# Nanobody edits against Drosophila Spaetzle

Spaetzle is the Drosophila melanogaster protein that activates the Toll receptor. The site on it combined strand residues, many of them hydrophobic, with loops rich in acidic and polar side chains.

Target sequence: VGGSDERFLCRSIRKLVYPKKGLRADDTWQLIVNNDEYKQAIQIEECEGADQPCDFAANFPQSYNPICKQHYTQQTLASIKSDGELDVVQNSFKIPSCCKCALKTGLEHHHHHH

Starting nanobody (VHH): QVQLVESGGGLVQAGGSLRLSCAASGFTSNNRIVYWYRQAPGKEREWVAAIYTPVGEARYADSVKGRFTISRDNAKNTVYLQMNSLKPEDTAVYYCNVLKIRGPLGTDDYWGQGTQVTVSA

In silico complex, binder last:
Amino acid sequence: VGGSDERFLCRSIRKLVYPKKGLRADDTWQLIVNNDEYKQAIQIEECEGADQPCDFAANFPQSYNPICKQHYTQQTLASIKSDGELDVVQNSFKIPSCCKCALKTGLEHHHHHH
Amino acid sequence: QVQLVESGGGLVQAGGSLRLSCAASGFTSNNRIVYWYRQAPGKEREWVAAIYTPVGEARYADSVKGRFTISRDNAKNTVYLQMNSLKPEDTAVYYCNVLKIRGPLGTDDYWGQGTQVTVSA
Repeated sequence: VGGSDERFLCRSIRKLVYPKKGLRADDTWQLIVNNDEYKQAIQIEECEGADQPCDFAANFPQSYNPICKQHYTQQTLASIKSDGELDVVQNSFKIPSCCKCALKTGLEHHHHHH
Repeated sequence: QVQLVESGGGLVQAGGSLRLSCAASGFTSNNRIVYWYRQAPGKEREWVAAIYTPVGEARYADSVKGRFTISRDNAKNTVYLQMNSLKPEDTAVYYCNVLKIRGPLGTDDYWGQGTQVTVSA
């Protein structure tokens, strides 16, 4: 079997979840419809060490500061609108989607001018 | 078939209490929002309270907050409205309304026949 070994610089865990509440993009939370009668499964991917150094950080130039960052995507789910009387609506929720190693892009000089 | 039966209405003096019940039959699921509405003669129907029965999350109209409490017993498929400190202005026919949730926009809407509540001065 051919192929190269690949090694990701940030460890993450993928799991299938059935969220009962979630945070919308506008930072409000809402109840999500999930129960034995109606299920809305979501695959998520969470960093094991968000905001910690990437693997092999010491092998990067010191100025690169490689840090694992949690990324999010939006998914539309049936939810319970609760402002006033209750109702069933569709809303977009912020969902953990992947974990990426982020490097500095050379913006460290922003404080001083020669 | 799906039926909703309200009960617990009657005549009561101001300051008194009543407990309304909405018994559901023919439902196979607790995935519902249950509403109480009321309608006085010559007035539009107004929302009173709501409960999302799987979790028990509840909401109330401002006119009844602190006096009315909505609750549920999922084993009996029944929702209750406890009405305390009743006022003549609470006189109305009280209706149970059920929204059964089948998809992302809800769907099936069921109404009971209503129960009369009369509050005398």

All structures and binding changes here were computed, and none was checked by measurement. Each mutant was made from, and compared with, the best design so far, called the reference. Numbering is sequential along each chain rather than an antibody scheme, and edited residues always belong to the binder.

## CDR3 and CDR2 along target residues 82–88

Editing Thr107 to Arg in CDR3 left predicted affinity about level. Thr107 had made no stable contact, whereas Arg formed a salt bridge with target Asp87 and a hydrogen bond to the backbone of target Val88. Binder Arg59 also gained backbone bonds to target Lys81 and Gly84. The contacts did not explain the tie, and the starting design remained the reference.

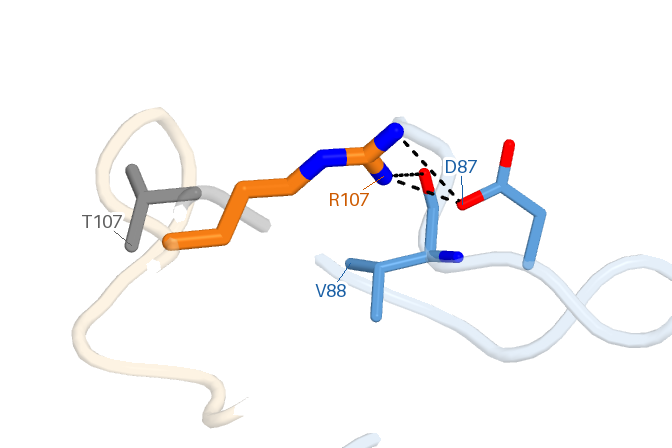
Thr107 to Arg beside target Asp87 and Val88, with the old side chain gray, the new one orange and target residues blue. Only one of the repeated predictions is pictured each time, with dashes for its possible hydrogen bonds; a bond that most other predictions lack is treated as absent in the text.

Arg59 to Gln in CDR2, together with Thr107 to Arg, was superior by the score. Arg107 made the same bonds as before. Gln59 kept the hydrogen bond to the target's Ser82 backbone and the packing against its Leu86, but gave up Arg's other Ser82 contacts. Since Arg107 alone had tied, Gln59 made the difference, perhaps because a shorter, neutral side chain fitted this loop more easily. Both edits were carried forward.

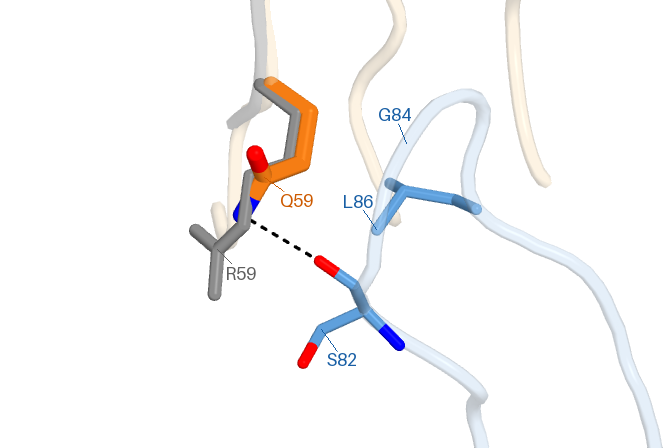
Arg59 to Gln near target Ser82, Gly84 and Leu86.

## The CDR1 and CDR2 face and neighboring CDR3 positions

With Ser29 to Arg and Tyr52 to Phe, predicted affinity decreased. In the reference, CDR1's Ser29 lay against target Glu37 and CDR2's Tyr52 against target Ile80. The mutant could not be placed reliably, so whether the added bulk or the missing tyrosine hydroxyl mattered was unclear.

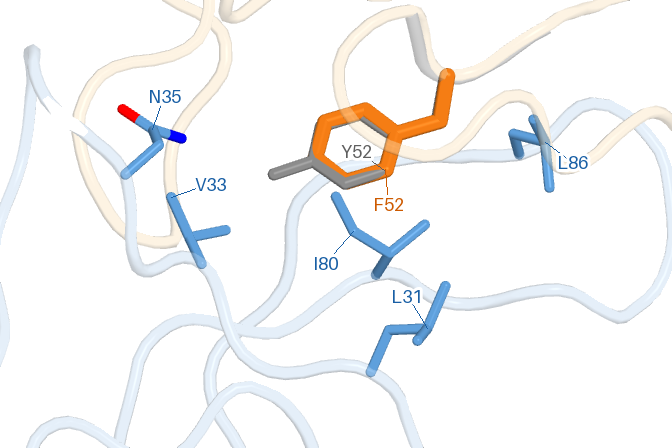
Tyr52 to Phe, overlaid on the reference pose, near target Leu31, Val33, Asn35, Ile80 and Leu86.

A mutant combining Asn31 to Tyr, Tyr52 to Trp, Val55 to Ile and Gly103 to Tyr was far inferior by the score. Asn31 had hydrogen-bonded to target Asn35, while Val55 and Gly103 had only grazed the target. All four side chains grew, so crowding was plausible, but no dependable pose emerged to show it.

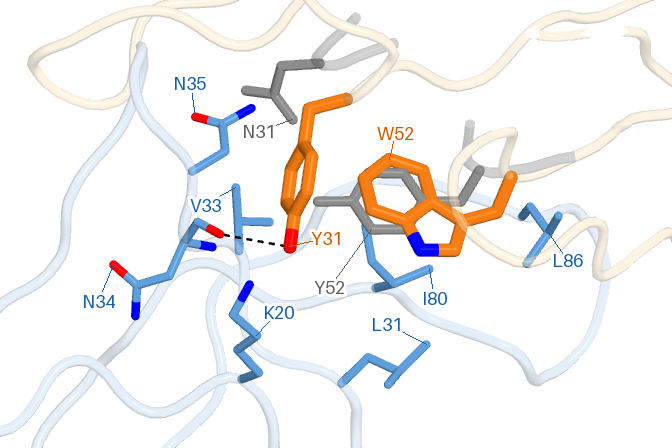
Asn31 to Tyr and Tyr52 to Trp among target Lys20, Leu31, Val33, Asn34, Asn35, Ile80 and Leu86.

Ser29 to Asn with Leu99 to Thr decreased predicted affinity sharply. One edit enlarged the residue against target Glu37; the other put a small polar group where CDR3's leucine had brushed target Asp87. The binding mode was uncertain, and neither edit could be singled out.

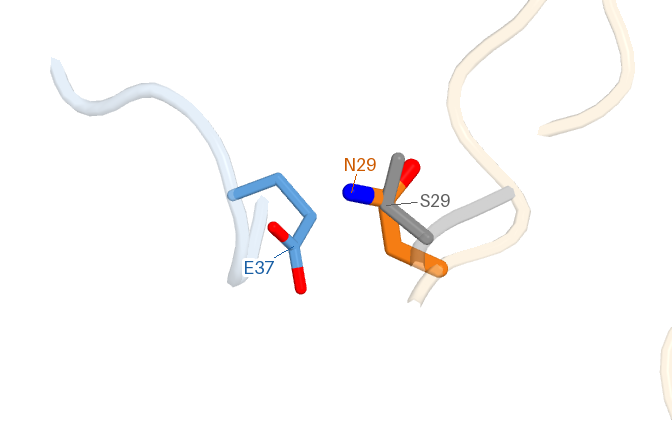
Ser29 to Asn, overlaid on the reference pose, beside target Glu37.

Val55 to Thr, alone, proved inferior by the score. Valine had lightly touched target Leu31; threonine held no lasting contact, and the binder adopted a different pose. The two are similar in shape, which suggested that a hydroxyl suited this hydrophobic spot less well than a methyl.

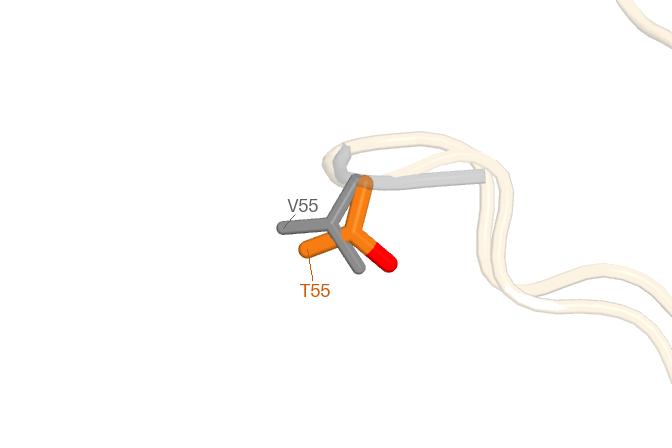
Val55 to Thr, with the old binder overlaid on the new pose and no target residue close enough to draw.

After Tyr52 to Ser and Pro54 to Glu, predicted affinity decreased greatly. These edits removed the ring that covered target Ile80 and placed a charge where proline had skimmed target Asn35. Lost hydrophobic packing was a possible cause, though the model found no trustworthy pose.

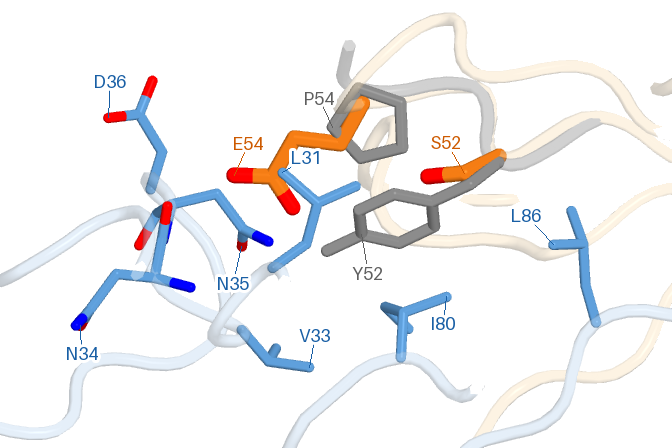
Tyr52 to Ser and Pro54 to Glu, overlaid on the reference pose, near target Leu31, Val33, Asn34, Asn35, Asp36, Ile80 and Leu86.

Val55 to Ile, Ile101 to Leu, Arg102 to Ile and Arg107 to Thr together were much inferior by the score. They reshaped side chains at target Leu31 and Val88 and removed two positive charges, one near target Tyr38 and one paired with target Asp87. With the placement unresolved, the loss could not be assigned.

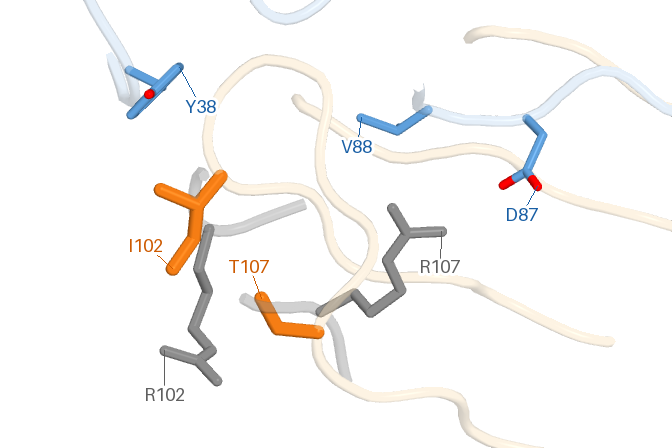
Arg107 to Thr and Arg102 to Ile, overlaid on the reference pose, near target Tyr38, Asp87 and Val88.

## Around target Glu85, Leu86 and Asp87

Tyr35 to His, Ala50 to Gly, Tyr52 to Pro and Arg107 to Val brought a large decrease in predicted affinity. The original residues had all contacted the target, at Glu85, Leu86, Ile80 or Asp87. Shrinking them together may have removed too much support, but the mutant's position was too uncertain to tell.

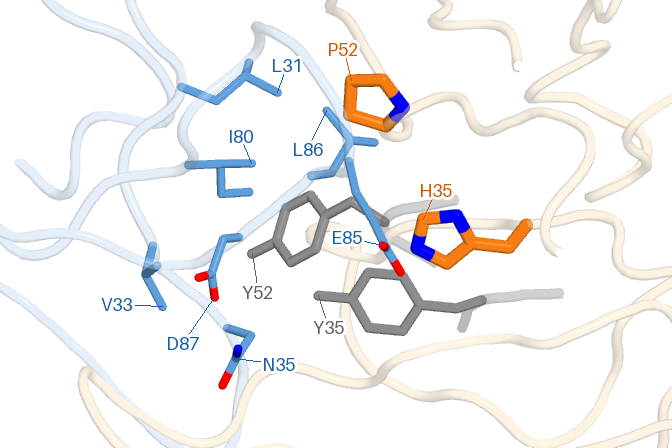
Tyr52 to Pro and Tyr35 to His near target Leu31, Val33, Asn35, Ile80, Glu85, Leu86 and Asp87.

Tyr35 to Arg in CDR1 increased predicted affinity. Tyrosine had rested on target Glu85 and hydrogen-bonded to the target's Leu86 backbone. Arginine kept both contacts, adding a bond to the Glu85 backbone and a salt bridge with target Asp87, while binder Ala50 gained packing against Glu85. A long, positive hydrogen-bond donor apparently suited this acidic stretch. The mutant became the reference.

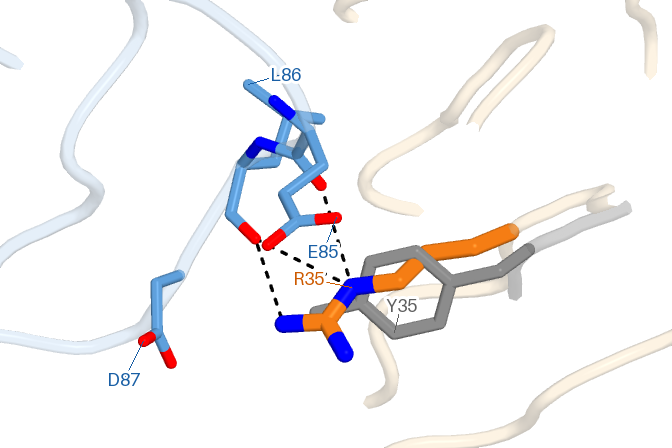
Tyr35 to Arg against target Glu85, Leu86 and Asp87.

## Beside target Glu37 and Tyr38

Asn30 to Thr in CDR1 made little difference to the score. Both residues only brushed target Glu37, so this side chain probably contributed little. The reference kept Asn30.

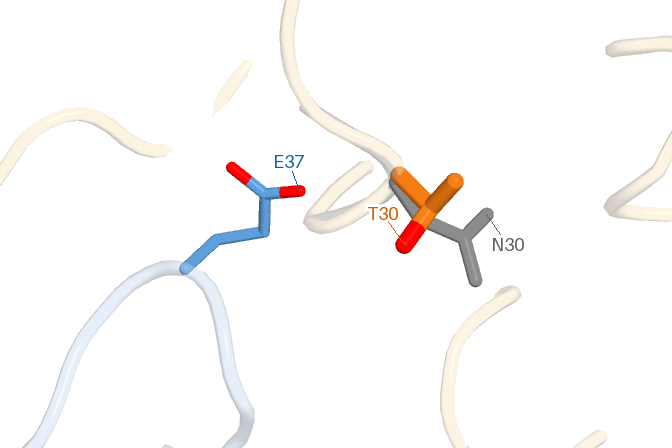
Asn30 to Thr beside target Glu37.

The pair Gly103 to Ser and Arg107 to Thr was inferior by the score. Position 103 stayed in marginal contact with target Tyr38. Thr107 still lay against target Val88 but lost the bond to its backbone and the salt bridge with target Asp87. Those losses were a likely cause, although Arg107 alone had earlier tied and Ser103 was not tested separately.

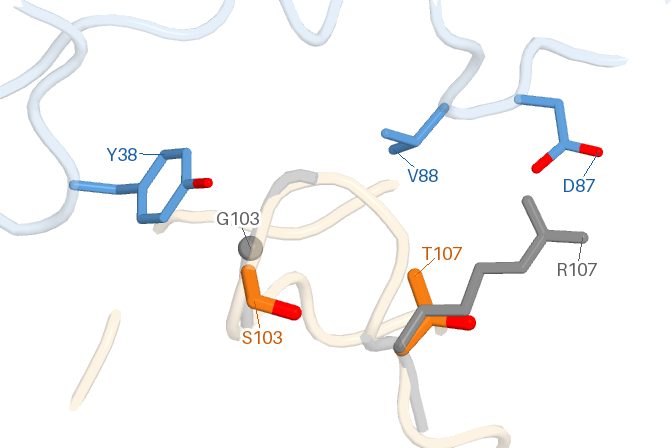
Arg107 to Thr and Gly103 to Ser near target Tyr38, Asp87 and Val88.

## CDR2 near target Lys20 and Leu31

With Pro54 to Asp and Leu105 to Pro, predicted affinity was essentially unchanged. Asp54 formed a salt bridge with target Lys20, and position 105 lost its slight contact with target Gln90. The pose shifted: CDR1 gained hydrogen bonds to target Lys20 and Asp36 but lost contacts with target Asn35, Glu37 and Leu86. The gains and losses may have canceled, and the reference stood.

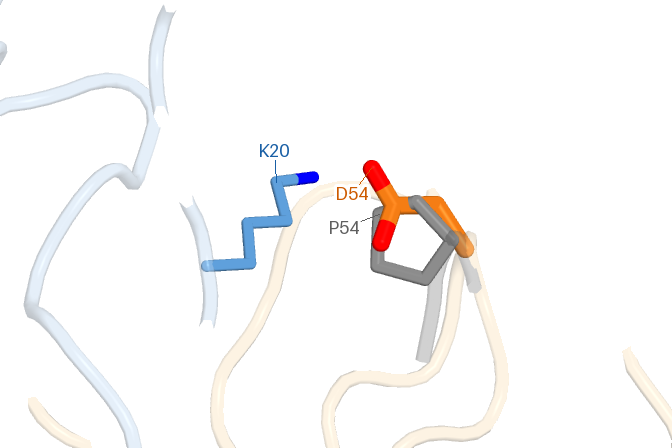
Pro54 to Asp beside target Lys20, with the old binder overlaid on the new pose.

Pro54 to Asp with Glu57 to Tyr came out superior by the score. Asp54 again paired with target Lys20 and now also rested on target Asn35. Glu57 had touched only target Leu31, whereas Tyr spanned the target's Leu31, Ser82 and Leu86 and hydrogen-bonded to the Ser82 backbone. Binder Val55 settled against Leu31, and Gln59 lost its packing on Ser82. An aromatic ring probably suited the two leucines better than a carboxylate, though neither edit was tested alone. Both entered the reference.

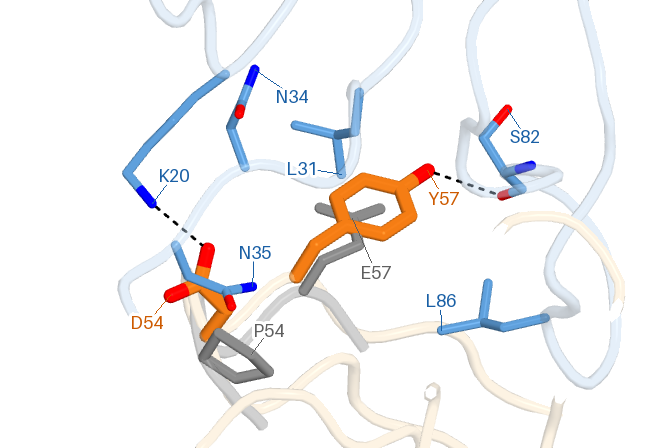
Glu57 to Tyr and Pro54 to Asp among target Lys20, Leu31, Asn34, Asn35, Ser82 and Leu86.

## CDR3 along target residues 88–90

For Gln59 to Ser, Leu99 to Ile, Pro104 to Trp and Leu105 to Pro, predicted affinity increased. Pro104 had touched target Tyr38 and Gln90; Trp lay along target Val88, Val89 and Gln90 and hydrogen-bonded to the last. Ser59 stayed against target Leu86 and bonded to the target's Gly84 backbone. Positions 99 and 105 still made little or no contact, and binder Arg107 lost its Val88 backbone bond. The broad indole on the hydrophobic strand was a plausible contributor, but was not isolated. All four edits were kept.

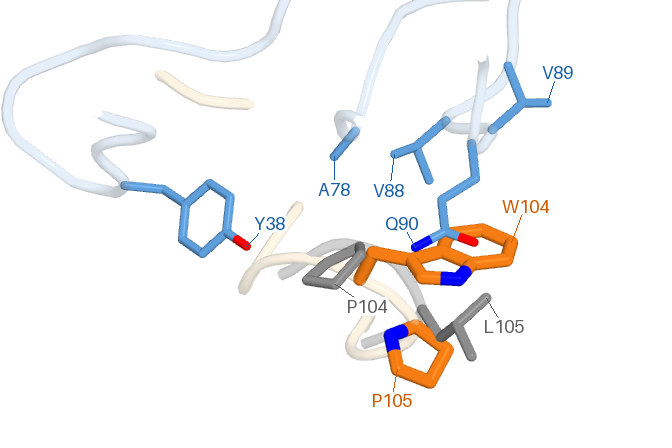
Pro104 to Trp and Leu105 to Pro near target Tyr38, Ala78, Val88, Val89 and Gln90.

Ser29 to Gly, Ile51 to Asn, Ile101 to Thr and Arg102 to Phe made a mutant far inferior by the score. Gly29 lost serine's hydrogen bond to target Glu37, and binder Asn30 and Asn31 lost their bonds to target Glu37 and Asn35. Thr101 no longer rested on target Val88, while position 51 still only grazed target Leu86. New packing, including Phe102 against target Tyr38, apparently could not compensate.

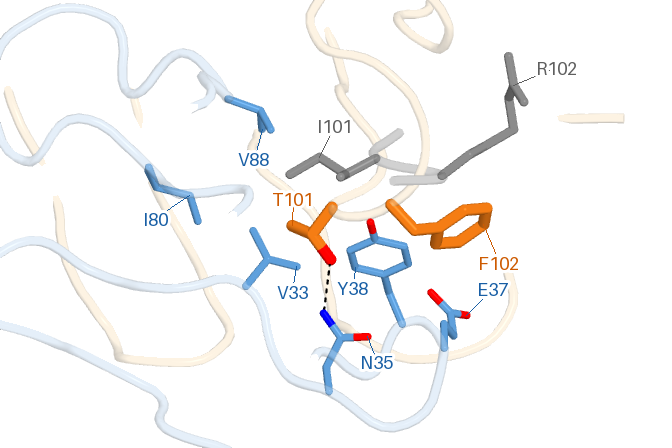
Arg102 to Phe and Ile101 to Thr near target Val33, Asn35, Glu37, Tyr38, Ile80 and Val88.

## What the target wants from a binder

The best design carried Arg35, Asp54, Tyr57, Ser59, Ile99, Trp104, Pro105 and Arg107. It was far superior to the start by the score, with a confidently modelled interface.

Final sequence: QVQLVESGGGLVQAGGSLRLSCAASGFTSNNRIVRWYRQAPGKEREWVAAIYTDVGYASYADSVKGRFTISRDNAKNTVYLQMNSLKPEDTAVYYCNVIKIRGWPGRDDYWGQGTQVTVSA

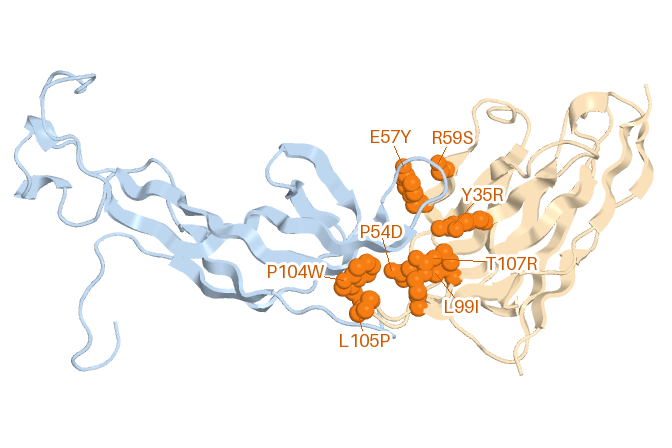
The final complex, with the target pale blue, the binder pale orange and side chains that differ from the start as orange spheres.

The predictions favored positive charge facing target Glu85 and Asp87, most clearly Arg35, supported by Arg107. Binder Tyr37 and Trp47 also held this acidic loop from the framework. The target's hydrophobic residues were best covered by aromatic or aliphatic side chains: Tyr52 on Ile80, Val55 and Tyr57 on Leu31, Ile33 and Ala50 on Leu86, and Ile101 and Trp104 on Val88. The favored polar contacts came from a short, neutral residue at binder position 59, Asp54 opposite target Lys20, and Ser29 and Asn31 bonding to target Glu37 and Asn35.

The predictions argued against a polar residue at binder position 55. Every mutant that replaced Ser29, Tyr52 or Ile101, or removed Arg107, also scored lower, although each carried other edits. Extra salt bridges did not always raise predicted affinity; the favored designs added contacts while preserving the hydrophobic packing and CDR1 hydrogen bonds.